The target was an Arm DNA-binding domain-containing protein from Gammaproteobacteria: MALSDTKLRGLYGKPYSGPAEITDGDGLSVRITPAGTITFQYRYRWNGKPVRLTVGRYPSTSLKDARVIVGEMRALYMKGVNPKNYFAPSDGELNRPGNP

The starting binder was an antibody Fv: VH: EVQLVESGGGLVQPGGSLRLSCAASGFTIKDYAIHWVRQAPGKGLEWVAYIITILDTTYYADSVKGRFTISADTSKNTAYLQMNSLRAEDTAVYYCARPRTKGLRSKYTLAYWGQGTLVTVSS VL: DIQMTQSPSSLSASVGDRVTITCRASQSISNRLAWYQQKPGKAPKLLIYSASTLQSGVPSRFSGSRSGTDFTLTISSLQPEDFATYYCQQNDPSHPSTFGQGTKVEIK

Modelled complex:
Amino acid sequence: MALSDTKLRGLYGKPYSGPAEITDGDGLSVRITPAGTITFQYRYRWNGKPVRLTVGRYPSTSLKDARVIVGEMRALYMKGVNPKNYFAPSDGELNRPGNP
Amino acid sequence: EVQLVESGGGLVQPGGSLRLSCAASGFTIKDYAIHWVRQAPGKGLEWVAYIITILDTTYYADSVKGRFTISADTSKNTAYLQMNSLRAEDTAVYYCARPRTKGLRSKYTLAYWGQGTLVTVSS
Amino acid sequence: DIQMTQSPSSLSASVGDRVTITCRASQSISNRLAWYQQKPGKAPKLLIYSASTLQSGVPSRFSGSRSGTDFTLTISSLQPEDFATYYCQQNDPSHPSTFGQGTKVEIK
Repeated sequence: MALSDTKLRGLYGKPYSGPAEITDGDGLSVRITPAGTITFQYRYRWNGKPVRLTVGRYPSTSLKDARVIVGEMRALYMKGVNPKNYFAPSDGELNRPGNP
Repeated sequence: EVQLVESGGGLVQPGGSLRLSCAASGFTIKDYAIHWVRQAPGKGLEWVAYIITILDTTYYADSVKGRFTISADTSKNTAYLQMNSLRAEDTAVYYCARPRTKGLRSKYTLAYWGQGTLVTVSS
Repeated sequence: DIQMTQSPSSLSASVGDRVTITCRASQSISNRLAWYQQKPGKAPKLLIYSASTLQSGVPSRFSGSRSGTDFTLTISSLQPEDFATYYCQQNDPSHPSTFGQGTKVEIK
């Protein structure tokens, strides 16, 4: 596991010139902007195509939260169920950051 | 129309067991988490457990952990709560409930509720 | 676990009054909070989710807001059907869900 709460806290909201993506493992990664915005995502392949699902934004979604959510997405994937089908946006979630 | 109907409540002695059922219609329980929430007479709401039916993943409140087991039978579109080692403080109306949407992050926002079934644990 | 402290525990109001109910979370939960209404002998009814988003079919006199870990349910002009008990619920996916203890809104 390459991520830690200490590392994310050190990166958040600060100018950033490192890699745009840092992996944690098991398909979980963060995407980091030059402004220090940090977004958790789950990456997997489905029918040969790469898929990327936004899980949440740091710090409103913690690293612990992101790992729980991705663990459940990975469990779906391992059972042959597309995690995208369980992760539908709704009208009423407009206040939730980072969800496509 | 989405409906949830609880059954199996009744009077039981302390230390006894009871199994509650939550029959779902208007949706497929395989696609959602199913929750149990209880309410002691004159008291507030207490979340008890959920199951993510497709994963058979369960989670329990500390107050019931080790004594209660949530399960689901997708062929009957029904969830269950097996309650063992019952105590007086387990006396409550038990509701089953379904989240507003699919989506693992929103699994606690409970838009659909059954009518409840009363469990009384008394000598 | 995350504790939800709801206040007041009860209040008396007249039809037409503005009513405000608050919940405080013991730690940050972002906007992951729902409000429910419950009438005697009935199941809870979802009013608001994501702190401020009105559930379909809920009258616009209901609104929710957030300031940090403080959350507010407001009824702008109380109606006879609004006399009920109201609960907040935290929805953080990494913690067991918890409810506030409830606020009973009674006829004055």

The site spanned the target's Thr54–Val55 strand, the Ser60–Thr61 loop, a helical surface from Lys64 to Lys79, and the stretch from Val81 to Glu93. Numbering is sequential along each chain; antibody residues are marked heavy or light, and all others are the target's. Both the structures and the binding changes were computed, not measured.

## Candidate 1

The starting antibody, which had no reliable placement on the target, received heavy leucine 104 to isoleucine and heavy lysine 107 to arginine in CDR-H3. Predicted binding was essentially unchanged. These conservative edits left the placement uncertain and were dropped.

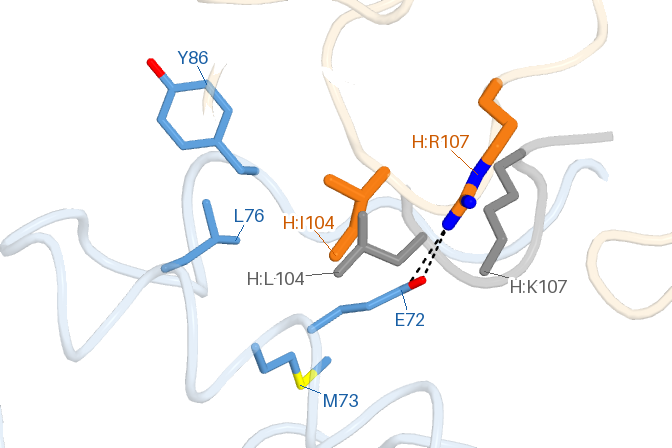
Heavy leucine 104 to isoleucine and lysine 107 to arginine near Glu72 and Tyr86, with old side chains gray, new ones orange and target residues blue. Here and below, any dashes link polar atoms that lie close in one sampled model; a bond that most other predictions lack is treated as absent in the text.

## Candidate 2

Next came heavy glycine 103 to aspartate (CDR-H3) and light arginine 32 to tyrosine (CDR-L1). The pair was predicted to improve binding greatly and became the running best.

Heavy Asp103 lay against Phe87 and Ala88 and hydrogen-bonded to the Ala88 backbone, despite the nearby negative charge of Asp91. Light Tyr32 grazed Ser60, Thr61, Asp65 and Ile69. Replacing glycine may have steadied the loop, but neither edit was tested alone.

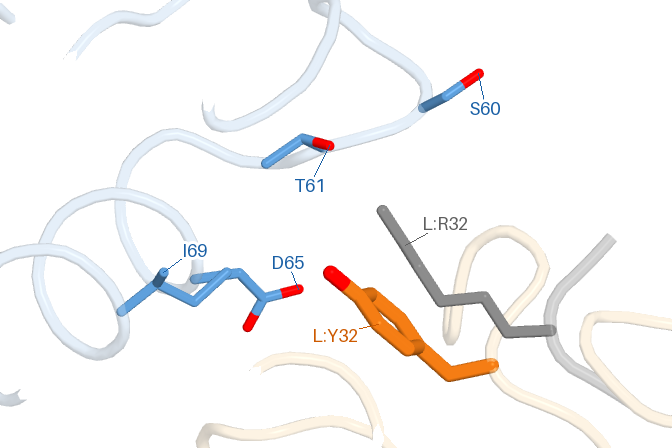
Light arginine 32 to tyrosine beside Ser60, Thr61, Asp65 and Ile69.

## Candidate 3

Heavy aspartate 103 to asparagine removed the charge beside Ala88, while heavy serine 106 to tyrosine replaced a hydrogen-bond partner of Asp91. This was predicted to impair binding.

The antibody shifted. Heavy Asn103 kept the backbone bond but lost its Ala88 packing, and heavy Tyr106 merely rested against Asp91, perhaps a poor substitute for a polar contact.

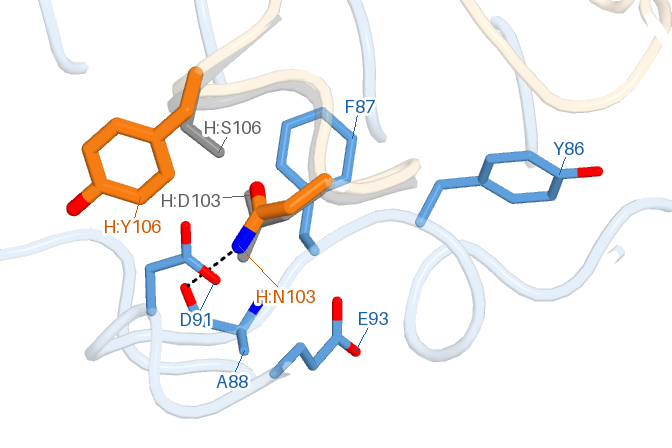
Heavy aspartate 103 to asparagine and serine 106 to tyrosine near Ala88 and Asp91.

## Candidate 4

Heavy isoleucine 54 to valine shortened a CDR-H2 residue touching Leu76, Val81 and Tyr86; heavy aspartate 103 to tyrosine replaced the Ala88 partner. Modelled binding held level.

Valine kept the same neighbours. The tyrosine spread along Tyr86, Phe87, Ala88 and Asp91, possibly offsetting its lost hydrogen bond. Neither edit was carried forward.

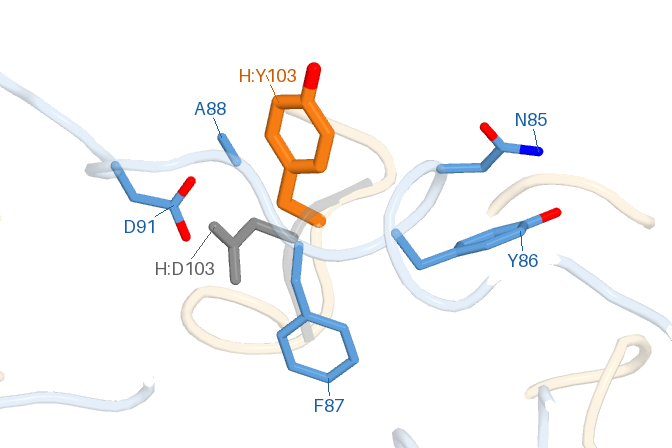
Heavy aspartate 103 to tyrosine with Tyr86, Phe87, Ala88 and Asp91.

## Candidate 5

Heavy isoleucine 54 to threonine, at the Leu76 patch, came with heavy aspartate 56 to glycine, at a salt bridge to Lys79. No clear change in binding was predicted, so the running best stood. Packing loosened and the bridge vanished, which left the neutral result unexplained.

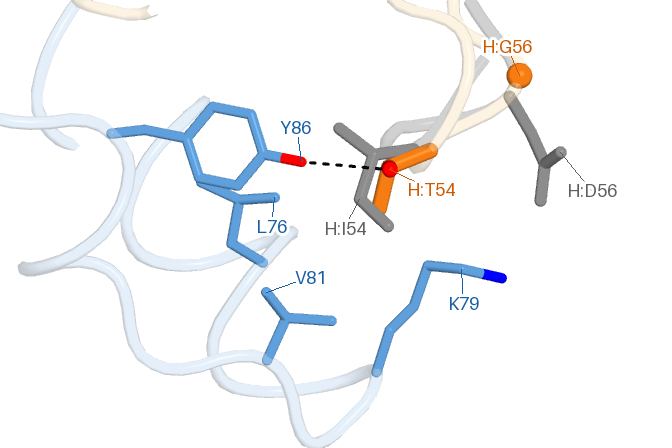
Heavy isoleucine 54 to threonine and aspartate 56 to glycine near Leu76 and Lys79.

## Candidate 6

Heavy aspartate 31 to glycine (CDR-H1) and heavy lysine 102 to proline (CDR-H3) altered a hydrogen bond and a packing contact, respectively, with Tyr86. Predicted binding stayed similar, and both were set aside.

In a shifted pose, the glycine only brushed Tyr86, but the proline met Ala88 and heavy Ile52 reached Glu72. Gains and losses may have cancelled.

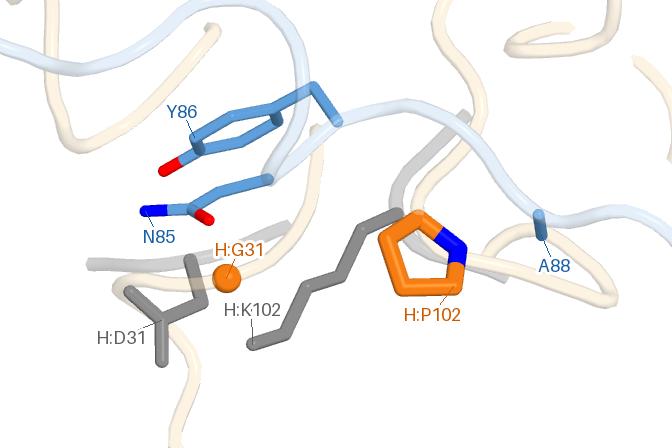
Heavy lysine 102 to proline and aspartate 31 to glycine around Asn85, Tyr86 and Ala88.

## Candidate 7

The edits were heavy serine 106 to arginine, at the Asp91 hydrogen bond, and light histidine 95 to tyrosine, where CDR-L3 skimmed Lys64. Together they were predicted to improve binding, giving a new running best.

Heavy Arg106 formed a salt bridge with Glu93, while light Tyr95 lay along Lys64 and hydrogen-bonded to it. Longer reach plausibly helped at either position.

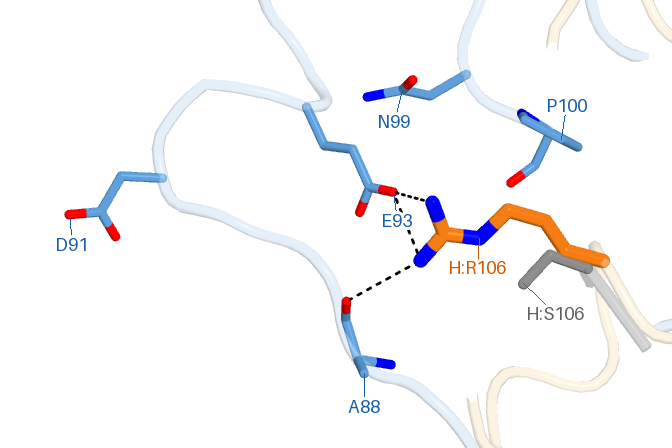
Heavy serine 106 to arginine near Asp91 and Glu93.

## Candidate 8

Heavy aspartate 31 to tyrosine changed a marginal Tyr86 contact. Heavy arginine 105 to glutamate changed a residue that bonded to the Val55 backbone and leaned on Ile69 and Phe87. A severe impairment of binding was predicted.

The antibody could no longer be placed reliably. Charge reversal near an acidic surface was the likelier cause, though it was not isolated.

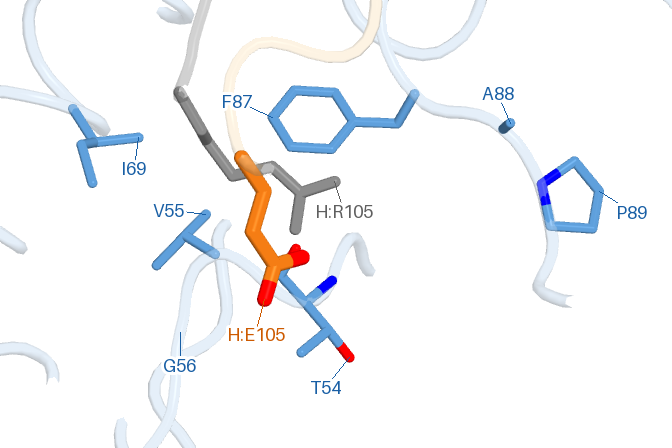
Heavy arginine 105 to glutamate among Val55, Ile69 and Phe87.

## Candidate 9

Heavy isoleucine 52 to tryptophan enlarged a CDR-H2 contact with Glu72, and light tyrosine 32 to leucine replaced the ring grazing Ser60, Thr61 and Asp65. Computed binding hardly moved, and neither was kept.

Both new residues made only faint contact, but the pose shifted and heavy Asp56 bridged to Lys79, perhaps compensating.

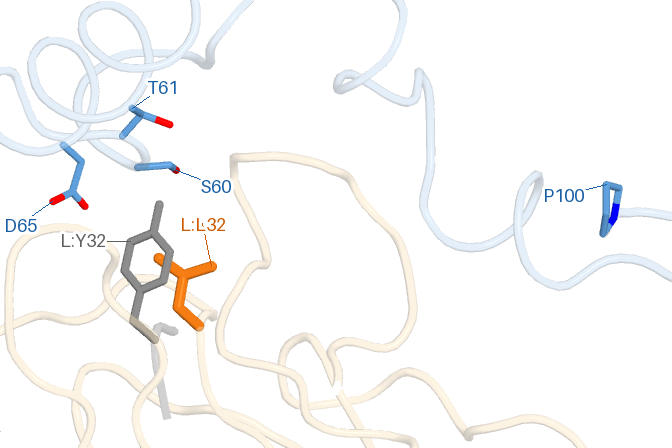
Light tyrosine 32 to leucine beside Ser60, Thr61 and Asp65.

## Candidate 10

Heavy isoleucine 54 to valine returned at the Leu76 patch, now with light serine 30 to glycine, at a hydrogen bond to the Ser60 backbone. This combination was predicted to improve binding and became the running best.

Heavy Val54 retained Leu76 and Tyr86. Light Gly30 lost its bond, but light Asn31 gained one to Ser60 and light Tyr32 one to Thr61. Glycine's flexibility may have let CDR-L1 settle, although the valine could also have contributed.

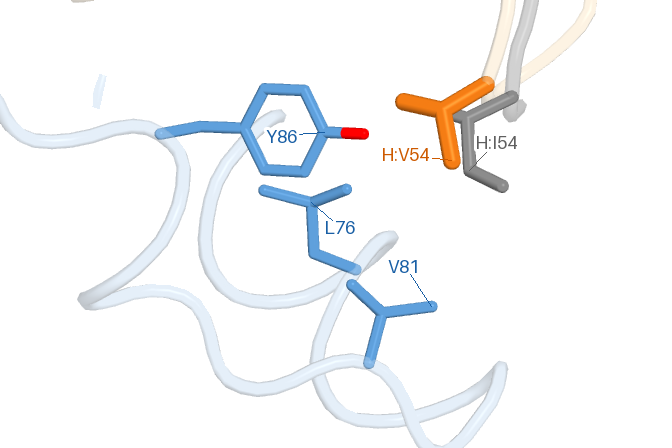
Heavy isoleucine 54 to valine with Leu76, Val81 and Tyr86.

## Candidate 11

In CDR-H1, heavy threonine 28 to asparagine changed a residue without lasting contacts, and heavy lysine 30 to tyrosine changed one whose backbone bonded to Tyr86. The binding prediction was about even, leaving the running best in place.

The asparagine stayed unengaged and the tyrosine only skimmed Tyr86. Heavy Asp31 bonded to Tyr86 instead, possibly covering the loss.

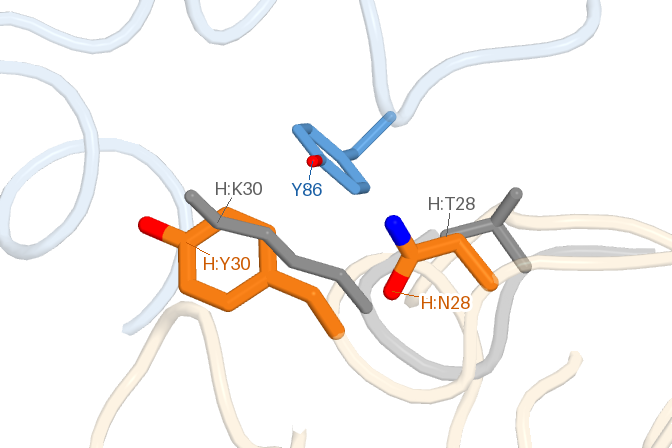
Heavy lysine 30 to tyrosine and threonine 28 to asparagine, shown with Tyr86.

## Candidate 12

Heavy leucine 104 to methionine altered a residue holding Tyr86 through packing and a backbone-to-backbone hydrogen bond. Light tyrosine 32 to isoleucine replaced the Thr61 partner. The edits were predicted to impair binding.

Methionine preserved the Tyr86 interactions, whereas the light chain's bonds to Thr61 and Ser60 disappeared, suggesting that CDR-L1 had loosened.

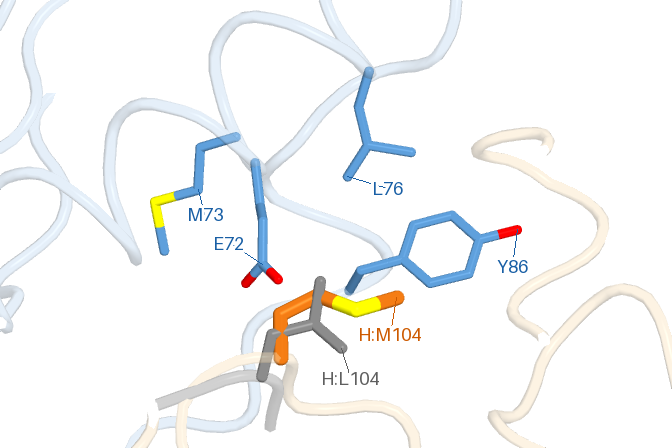
Heavy leucine 104 to methionine among Glu72, Met73, Leu76 and Tyr86.

## Candidate 13

Heavy tyrosine 32 to arginine, at a CDR-H1 position without stable contacts, accompanied heavy leucine 104 to tyrosine, against Tyr86. Predicted binding was sharply impaired.

The arginine found no partner. Heavy Tyr104 touched Leu76 and Tyr86 but lost the backbone pairing, perhaps because its bulkier ring displaced the loop.

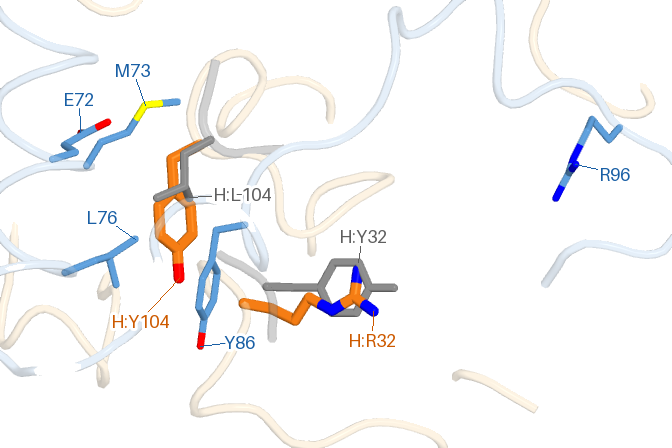
Heavy leucine 104 to tyrosine and heavy tyrosine 32 to arginine, shown with Leu76 and Tyr86.

## Candidate 14

Heavy aspartate 103 to serine and light tyrosine 32 to arginine replaced the hydrogen-bond partners of Ala88 and Thr61. The model predicted impaired binding.

Light Arg32 bonded to Ser60 and Thr61 and bridged to Asp65, while heavy Ser103 left Phe87 and Ala88 for Asp91. The added polar contacts may not have repaid that loss.

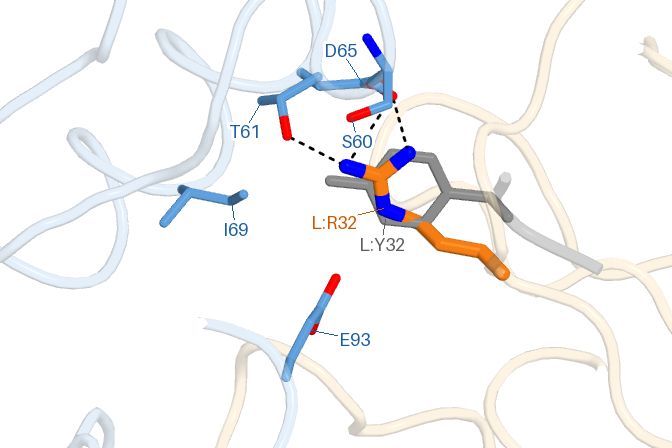
Light tyrosine 32 to arginine beside Ser60, Thr61 and Asp65.

## Candidate 15

Light isoleucine 29 to leucine changed a slight Ser60 contact, and light proline 93 to histidine changed a CDR-L3 residue seated against Asp65 and Ile69. These were predicted to impair binding.

Leucine still grazed Ser60. Histidine traded the packing for a hydrogen bond to Asp65, so proline's fit or rigidity was probably missed.

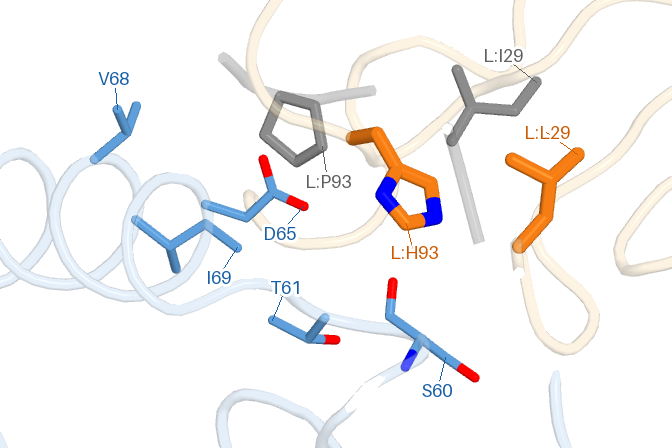
Light proline 93 to histidine and isoleucine 29 to leucine near Ser60, Asp65 and Ile69.

## Candidate 16

Heavy leucine 55 to tyrosine enlarged a CDR-H2 contact with Ala75 and Leu76, while light tyrosine 32 to methionine replaced the Thr61 partner. The pair was predicted to impair binding greatly.

Heavy Tyr55 additionally reached Glu72, but light Met32 lacked the Thr61 bond, and heavy Lys30 and light Asn31 lost their backbone bonds. Either edit could have disturbed the fit.

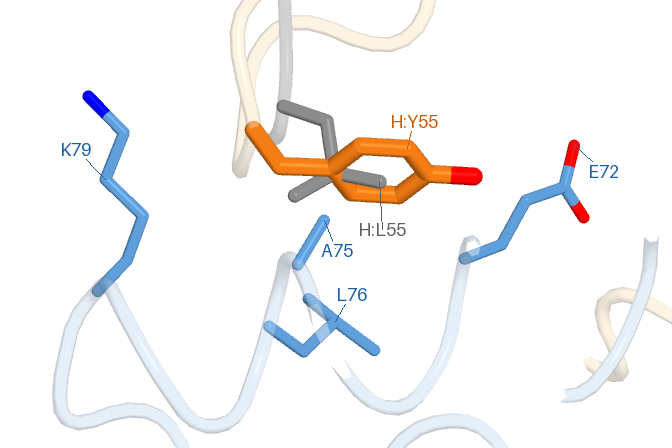
Heavy leucine 55 to tyrosine along Glu72, Ala75, Leu76 and Lys79.

## The overall best

Candidate 10 finished best, with a confidently modelled interface and far better predicted binding than the start: VH: EVQLVESGGGLVQPGGSLRLSCAASGFTIKDYAIHWVRQAPGKGLEWVAYIITVLDTTYYADSVKGRFTISADTSKNTAYLQMNSLRAEDTAVYYCARPRTKDLRRKYTLAYWGQGTLVTVSS VL: DIQMTQSPSSLSASVGDRVTITCRASQSIGNYLAWYQQKPGKAPKLLIYSASTLQSGVPSRFSGSRSGTDFTLTISSLQPEDFATYYCQQNDPSYPSTFGQGTKVEIK

It carried heavy Val54, Asp103 and Arg106, and light Gly30, Tyr32 and Tyr95.

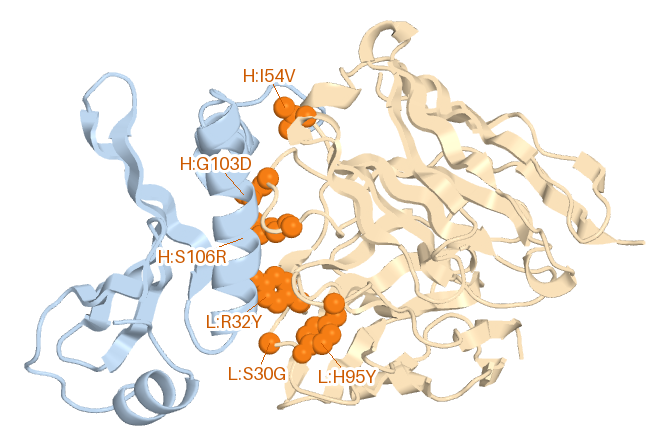
The final complex, with the target pale blue, the antibody pale orange and side chains differing from the start as orange spheres.

The predictions favored a CDR-H3 laid along Asn85 to Ala88. Heavy Lys102, Asp103 and Leu104 all hydrogen-bonded to that backbone, while heavy Arg105 rested against Val55, Ile69 and Phe87. Positive side chains suited the acidic residues nearby, with heavy Arg100 and Arg106 meeting Glu93, and heavy Lys107 meeting Glu72.

They also favored modest aliphatic residues at heavy 54 and 55 over the Leu76 patch. On the light chain, the preferred combination was glycine at 30, tyrosine at 32 for Thr61, proline at 93 against Ile69, and tyrosine at 95 for Lys64.

Because edits came in pairs, the warnings were tentative: the predictions disfavored an acid at heavy 105, large aromatics at heavy 55 or 104, and giving up close packing at heavy 103 or light 93 for a new polar contact.